# Shaping a nanobody against an excisionase family protein

The target is an excisionase family DNA binding protein from Nesterenkonia.

Target sequence: MNDPRLIDDLLEGFPDLATPQEVGDLLRVGIVTINKWMRSGHIPSIRAGLRVNRIPKKELREFLLNADEMKDPDAEARDEKEGSGSDE

Starting nanobody, numbered sequentially along the chain: EVKLVESGGGLVQPGGSLRLSCAASGFIDNILLEGWYRQTPGKQRDLVADIKSSGRINYGDSVKGRFTISRDNTKNTVYLQMNSLKPEDTAVYYCARLGIYSDRVYDYWGQGTQVTVSS

Computed backbone of the complex, before any changes:
Amino acid sequence: MNDPRLIDDLLEGFPDLATPQEVGDLLRVGIVTINKWMRSGHIPSIRAGLRVNRIPKKELREFLLNADEMKDPDAEARDEKEGSGSDE
Amino acid sequence: EVKLVESGGGLVQPGGSLRLSCAASGFIDNILLEGWYRQTPGKQRDLVADIKSSGRINYGDSVKGRFTISRDNTKNTVYLQMNSLKPEDTAVYYCARLGIYSDRVYDYWGQGTQVTVSS
Repeated sequence: MNDPRLIDDLLEGFPDLATPQEVGDLLRVGIVTINKWMRSGHIPSIRAGLRVNRIPKKELREFLLNADEMKDPDAEARDEKEGSGSDE
Repeated sequence: EVKLVESGGGLVQPGGSLRLSCAASGFIDNILLEGWYRQTPGKQRDLVADIKSSGRINYGDSVKGRFTISRDNTKNTVYLQMNSLKPEDTAVYYCARLGIYSDRVYDYWGQGTQVTVSS
């Protein structure tokens, strides 16, 4: 599990409810990846309206901590071994 | 696998200066935060300074105006310039990173370098 002080320093000043784009900007990953994570449940999100999603800071924090491995890199790797290992 | 190596620690008199370096080896695609933390025996690690991926810099209250964090991207190295050192700055100084790899965020820590401020 990652050190909470580093995680909380990263999140200093970050919105309590963030858009997927804001999370993507923070993590320097594309919106396609954030949408994939929301669909798979790797980052829980809430629906705030028609096609409007928000990511609570509390849920983002748990994702960044790698808490209990619920995002499960091994399960993701097992399922994506064909797809994510681009040459493999 | 990322390895962080601190250097530049040592013994210095009050009012003196030191420059710490943190060289990284290994591959991290996205660096989210880099920083320096310090620890005295029996206490938690405290923030000294960090740089977020946005370029935003934070300092611990007790070091503002005396310490400066900087990064040389061409050398994959982070520096901490410490001026006007005080006995209270005596601690083990650790460099740290948050990076993303394979859709996960990981922390990385150096082994630490001792800084001792004593007359």

Every structure and binding change here comes from computation, and none is measured.

## The binding loops and the target's Asp9 and Leu10

The first trial makes L32F, R104I and V105W in the starting design, our initial reference. Predicted affinity for the target falls sharply. In the reference, binder Leu32 sits against target Leu10 and Leu27, binder Arg104 against target Lys71 and Pro73, and binder Val105 against target Leu64. The larger rings may not fit, but the variant cannot be placed reliably, so its contacts are unknown.

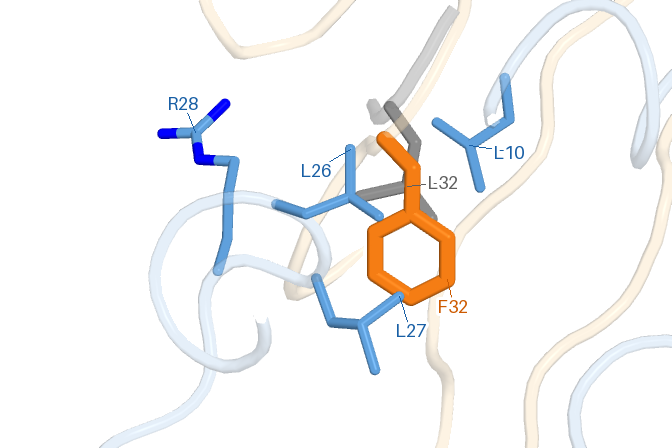
L32F near target Leu10, Leu27 and Arg28, with the old side chain gray, the new one orange and target residues blue. These views use one predicted model apiece and draw its polar contacts as dashes; the text follows the consensus of the predictions, so the two can differ.

After D50E in CDR2, the binder is predicted to bind tighter. Its Asp50 lies close to another negative charge, target Asp9. The longer glutamate keeps that pairing but also rests against Asp9, while binder Asp103 gains a backbone hydrogen bond to target His42. These gains may outweigh losses that include binder Tyr37's hydrogen bond to target Asp9. This becomes the reference.

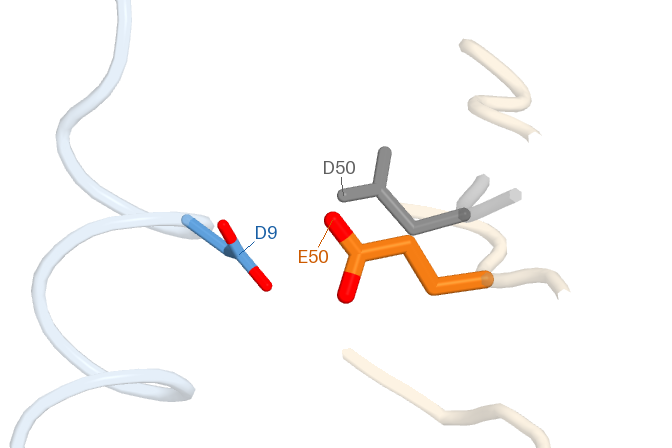
D50E beside target Asp9.

Under the S102R variant, the modelled interaction is strongly disfavoured. Binder Ser102 in CDR3 only grazes target Glu76, and arginine finds no lasting partner despite that nearby acid. The contacts do not explain so large a drop.

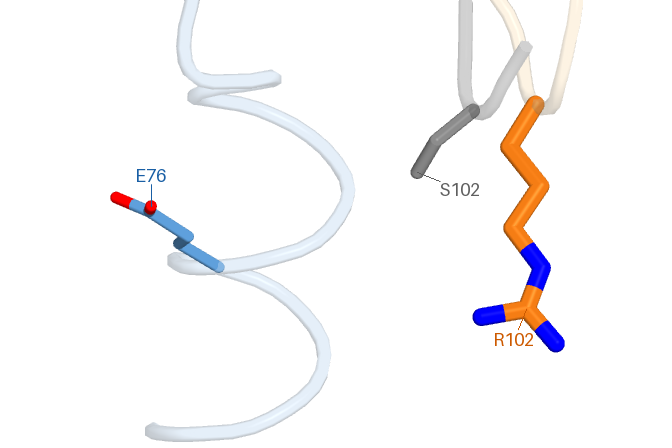
S102R with target Glu76.

The next trial combines L32V, L98H and D107L, and computed affinity is greatly diminished. In the reference, binder Leu98 nestles among target Leu6, Ile7 and Leu10, while binder Asp107 hydrogen bonds to the backbone of target Asp3. Histidine brings polarity to an oily patch, and leucine cannot make that side-chain bond. Either could hurt, as could shortening binder Leu32, but there is no dependable structure to inspect.

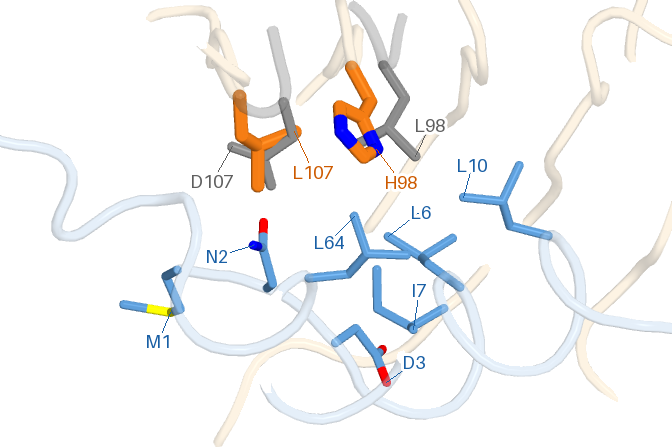
D107L and L98H with target Asn2, Asp3, Leu6, Ile7 and Leu10.

With E50S, S53W and S102R together, the predicted interaction is reinforced. Binder Ser50 removes the negative charge beside target Asp9, and binder Tyr37 regains its hydrogen bond there. Binder Trp53 offers target Arg28 a broad ring, generally a good partner for arginine. Binder Arg102, harmful alone earlier, still has no stable contact, so the other changes plausibly supply the gain. All three enter the reference.

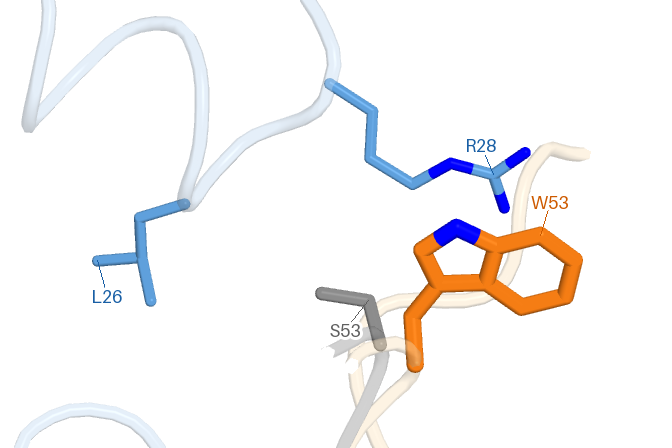
S53W beside target Leu26 and Arg28.

## CDR3 and CDR1 along the target's leucines

I'd call A96K, L98I and V105K a heavy loser for predicted binding. Binder Ala96 and Leu98 both touch target Leu6 in the reference, and binder Val105 pairs its backbone with target Ala67 and Asp68. Long, charged lysines probably suit these snug sites poorly, although the variant's placement is too uncertain to confirm it.

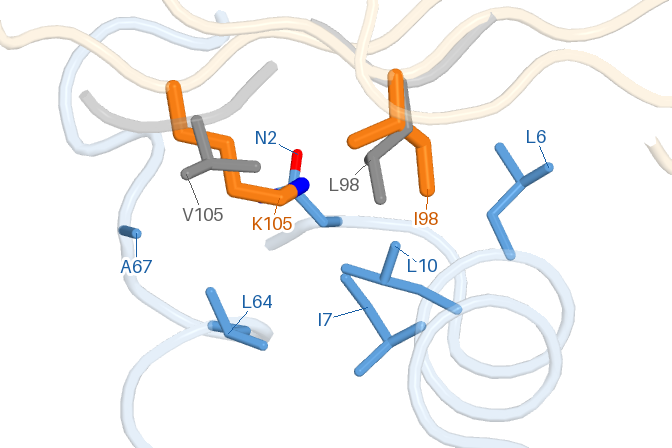
V105K and L98I laid onto the earlier design's pose, near target Asn2, Leu6, Leu10 and Ala67.

Predicted affinity after W53S, Y106L and D107S is reduced. Binder Ser53 still meets target Arg28, and binder Leu106 still meets target Asp68, but both positions give up a ring. Binder Ser107 escapes the like charge of target Asp3 and hydrogen bonds to target Asn2, at the price of the bond to Asp3's backbone and contact with target Leu6. Lost contact surface is a plausible cause.

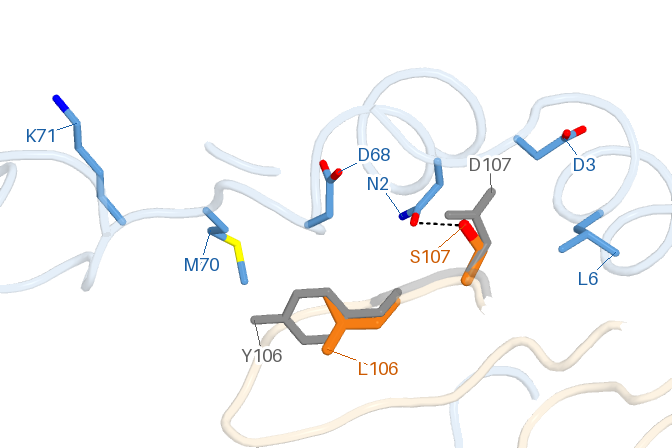
D107S and Y106L with target Asn2, Asp3, Leu6 and Asp68.

After L32N alone, the binder is expected to bind far more loosely. Its Leu32 in CDR1 spans target Leu10, Leu27 and Arg28. Asparagine exchanges all that for a hydrogen bond to the backbone of target Leu26, and the binder shifts position. The two side chains are similar in size, which suggests that hydrophobic character is what matters here.

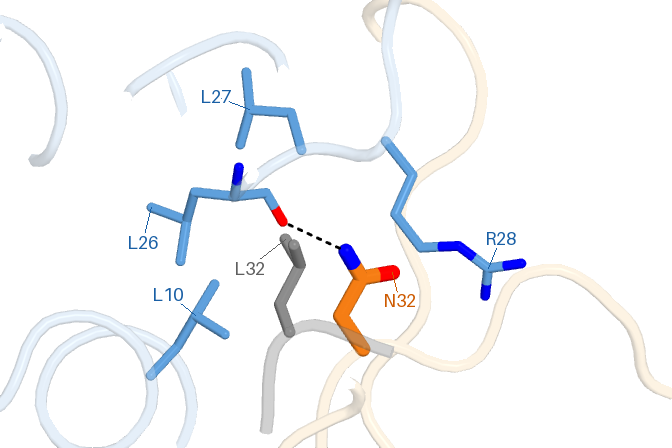
L32N among target Leu10, Leu26, Leu27 and Arg28.

Under the L98I, V105D and Y106I variant, computed binding is heavily disfavoured. Binder Ile98 no longer reaches target Ile7, binder Asp105 loses the backbone pairing with target Ala67 and Asp68, and binder Ile106 leaves target Asp68 as well. An acid may be unwelcome beside this acidic stretch, but the trial cannot separate the three effects.

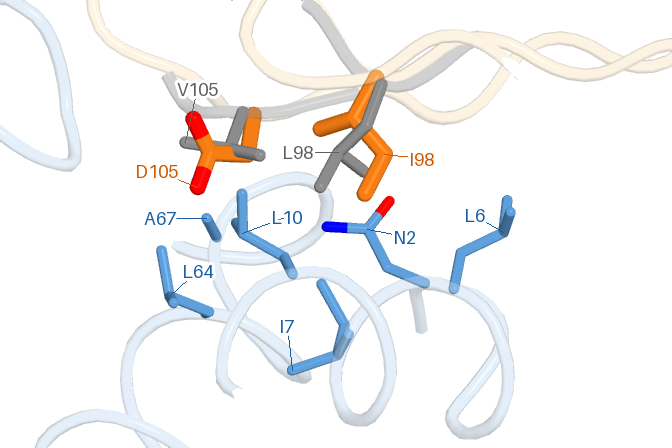
V105D and L98I near target Asn2, Ile7 and Ala67, with the old binder laid onto the new pose.

With I31E, L33Y and L98F, predicted affinity ends far below the reference. Binder Glu31 keeps the backbone bond to target Arg28. Binder Tyr33 adds contact with target Leu6 and a hydrogen bond to target Asp9, while binder Tyr37 loses its own bond there. Binder Phe98 extends to target Asn2 and Leu64. The rings touch more of the target, but they may crowd a surface that leucines already fit.

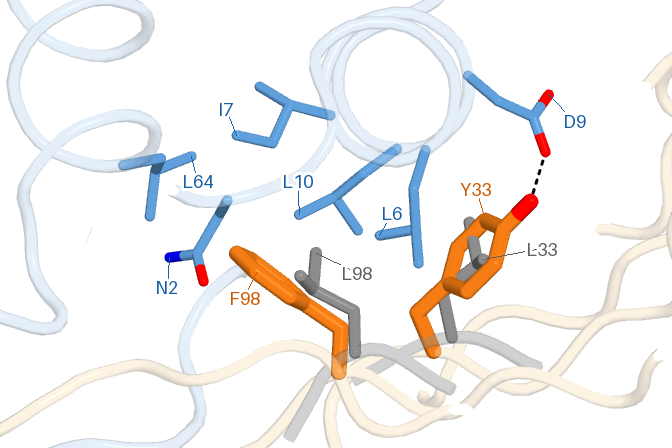
L98F and L33Y with target Leu6, Asp9, Leu10 and Leu64.

## Around the target's Arg28 and Asp68

Due to W53S, I57T and Y106P, the modelled interaction is undermined. Binder position 57 makes no consistent contact before or after. Binder Pro106 stays against target Asp68, but its neighbour Val105 loses a backbone bond to that residue. Proline's rigidity may disturb the pairing, and removing the tryptophan beside target Arg28 may add to the cost.

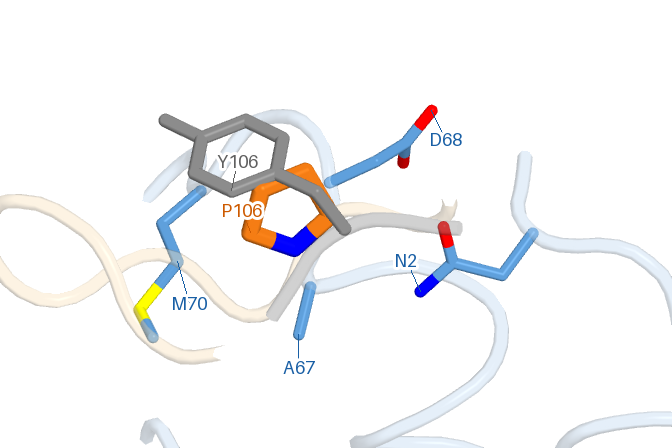
Y106P near target Asn2, Ala67, Asp68 and Met70.

I'd rate W53S, D103G and Y106L a loser by a wide margin in predicted binding. Binder positions 53 and 106 keep their partners, target Arg28 and Asp68, with smaller side chains. Binder Asp103 had leaned on target Trp37, whereas glycine merely brushes target Met70. Trimming three side chains at once may remove too much surface, though none can be singled out.

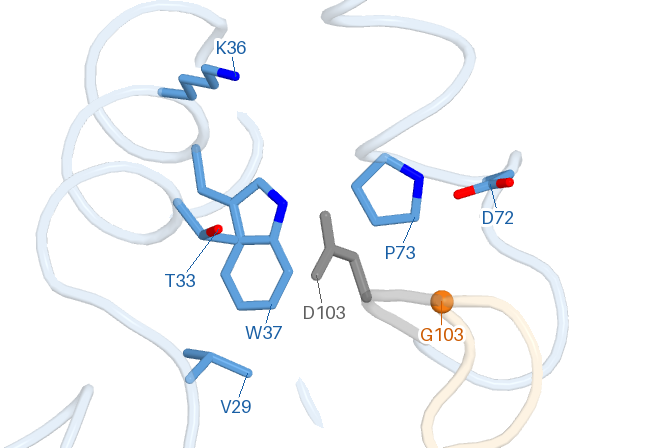
D103G with target Val29, Thr33, Lys36 and Trp37.

Expected affinity after I31S, W53D and R104Y is lower. Binder Asp53 forms a salt bridge with target Arg28, but binder Ser31 loses the backbone bond to that arginine, and binder Asn30 stops resting on it. Binder Tyr104 touches target Glu69 without the salt bridge that Arg104 made. The new charge pair apparently fails to repay these losses.

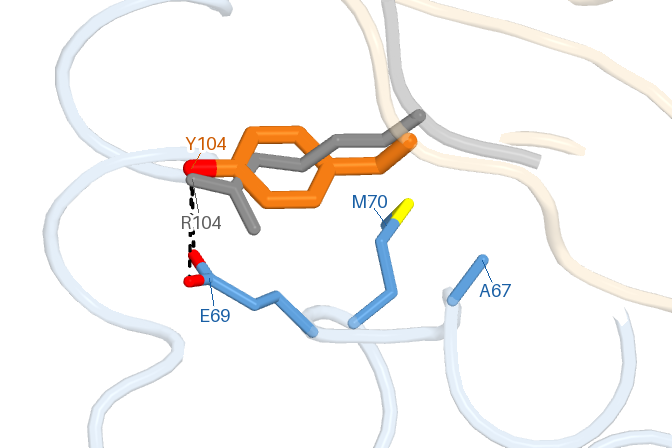
R104Y beside target Ala67, Glu69 and Met70.

## The hydrophobic patch and its rim

After L98I by itself, the binder is predicted to hold more loosely. Isoleucine meets the same target residues as leucine, namely Leu6, Ile7 and Leu10, so the list of partners does not explain the result. Shape is the likely difference, since isoleucine branches closer to the backbone and may fill the space less comfortably.

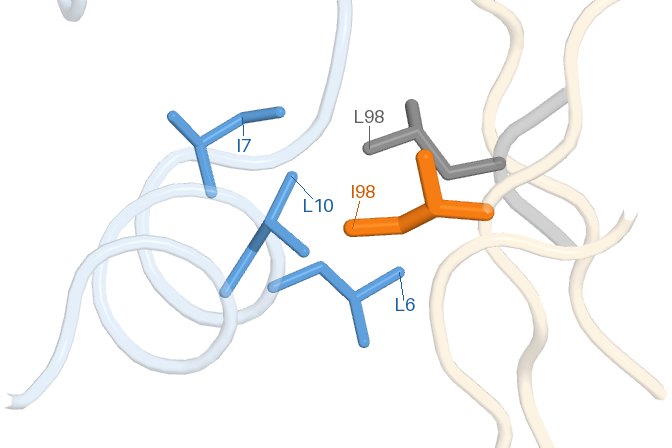
L98I against target Leu6, Ile7 and Leu10.

Under the L32E, R104K and Y106F variant, the computed interaction is disfavoured. Binder Glu32 forms a salt bridge with target Arg28 but abandons target Leu10 and Leu27. Binder Lys104 pairs with target Glu76 instead of Glu69, and binder Phe106 moves to target Met70 and Pro73. Backbone bonds to target Asn2 also disappear. As with L32N, a polar contact seems a poor trade for hydrophobic packing.

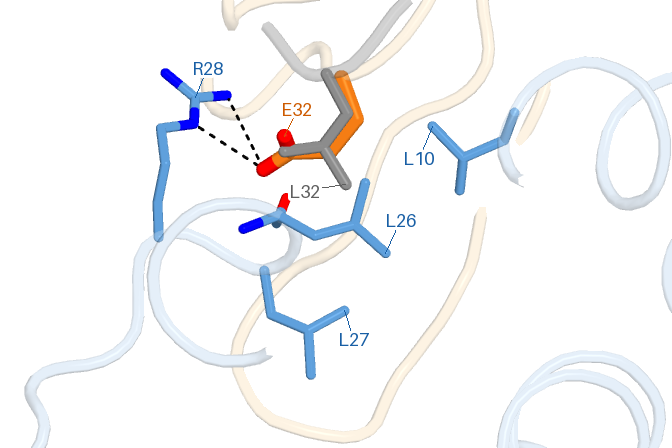
L32E among target Leu10, Leu26, Leu27 and Arg28.

For L98F, I100L and Y106L, predicted affinity is severely diminished. Binder Leu100 and Leu106 preserve the contacts with target Val29 and Asp68. Binder Phe98 gains target Asn2 and Leu64 but loses target Leu6. Both trials containing L98F fare badly, which suggests the ring is too bulky, although neither isolates it.

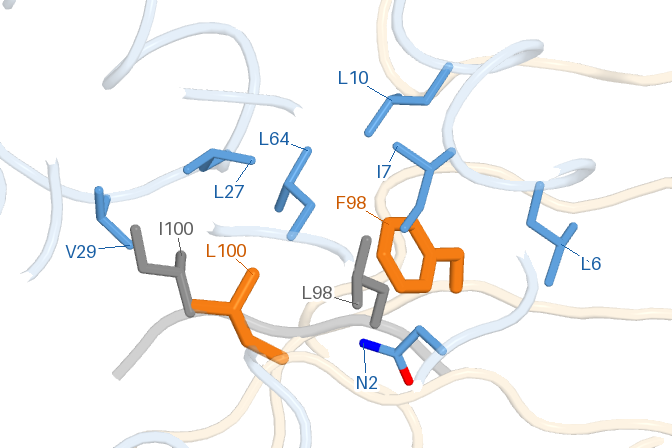
L98F and I100L with target Leu6, Leu10, Val29 and Leu64.

Owing to L33F, I100E and R104N, the modelled interaction weakens. Binder Phe33 picks up target Leu6, while its neighbour Leu32 loses target Leu10. Binder Glu100 only skims target Val29, where isoleucine had settled, and binder Asn104 swaps the salt bridge with target Glu69 for a bond to the backbone of target Met70. Looser hydrophobic packing and the lost charge pair could both contribute.

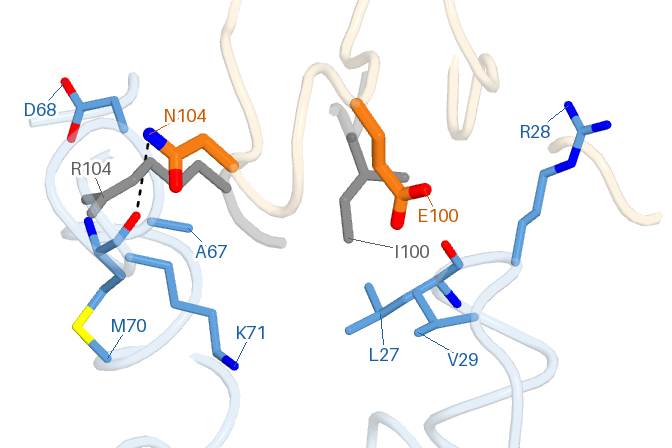
R104N and I100E near target Leu27, Val29 and Met70, with the old binder laid onto the new pose.

## CDR3 on either side of binder Val105

I'd call I31V, D103G and Y106N a winner for predicted binding, and all three join the reference. Binder Val31 retains the backbone bond to target Arg28, while binder Gly103 and Asn106 keep only faint contact with target Trp37 and Asp68. The contacts offer no clear reason for the gain. Glycine and asparagine may ease the loop's shape, but D103G also appeared in a much poorer variant, so its companions evidently matter.

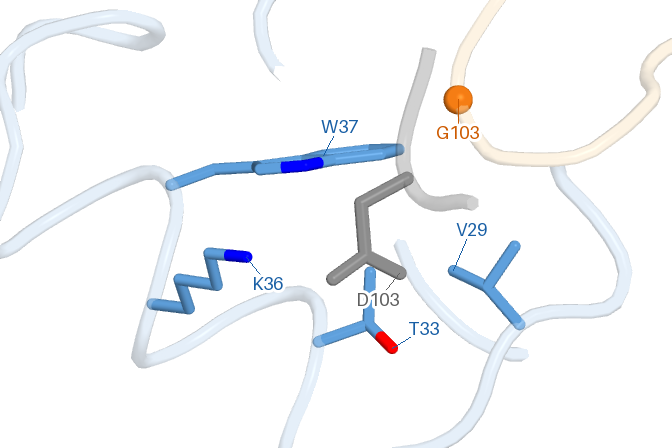
D103G near target Val29, Thr33, Lys36 and Trp37.

Computed affinity after N106P is reduced. Proline sits more firmly against target Asp68 than asparagine does, yet binder Val105 loses its backbone bond to that residue. The same bond vanished in the trial containing Y106P, supporting the idea that proline here distorts the neighbouring backbone. The reference keeps Asn106.

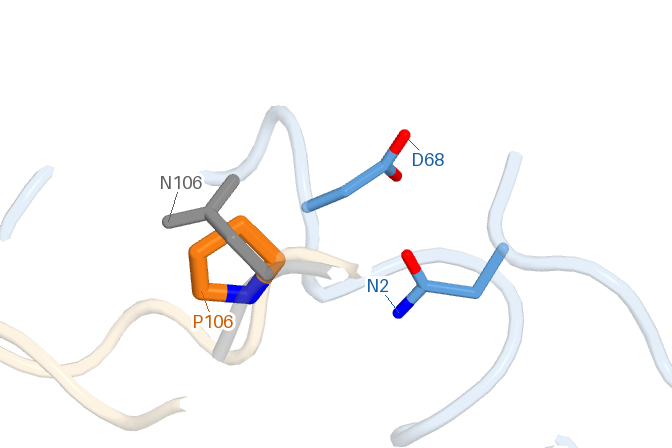
N106P with target Asn2 and Asp68.

## The interface as a whole

The best design carries I31V, D50S, S53W, S102R, D103G and Y106N relative to the start. It is predicted to bind far better, with a confidently modelled interface.

Final sequence: EVKLVESGGGLVQPGGSLRLSCAASGFIDNVLLEGWYRQTPGKQRDLVASIKWSGRINYGDSVKGRFTISRDNTKNTVYLQMNSLKPEDTAVYYCARLGIYRGRVNDYWGQGTQVTVSS

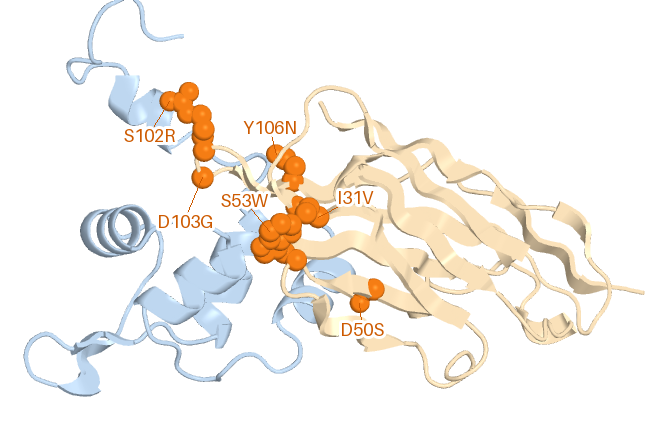
The final complex, with the target pale blue, the binder pale orange and side chains that differ from the start as orange spheres.

The predictions favour a hydrophobic centre in which binder Leu32, Leu33 and Leu98 cover target Leu6, Ile7, Leu10 and Leu27, supported by binder Ala96 and Trp109. The evidence is strongest for leucine at 32 and 98, where every variant with a replacement does worse, including single substitutions.

Around that centre, they favour a small, neutral serine at binder position 50, which joins binder Tyr37 in hydrogen bonding to target Asp9, and a tryptophan at 53 against target Arg28. Those two substitutions arrived together, so their separate worth is uncertain. In CDR3, the preferred designs keep binder Val105 paired with the backbone of target Ala67 and Asp68, and binder Asp107 bonded to target Asn2 and Asp3.

The predictions argue against polar replacements for binder Leu32, isoleucine at 98 and proline at 106. More tentatively, they discourage adding charges or bulky rings to the hydrophobic centre. On this target, they favour preserving close packing and backbone pairing over trading either for a new salt bridge or hydrogen bond.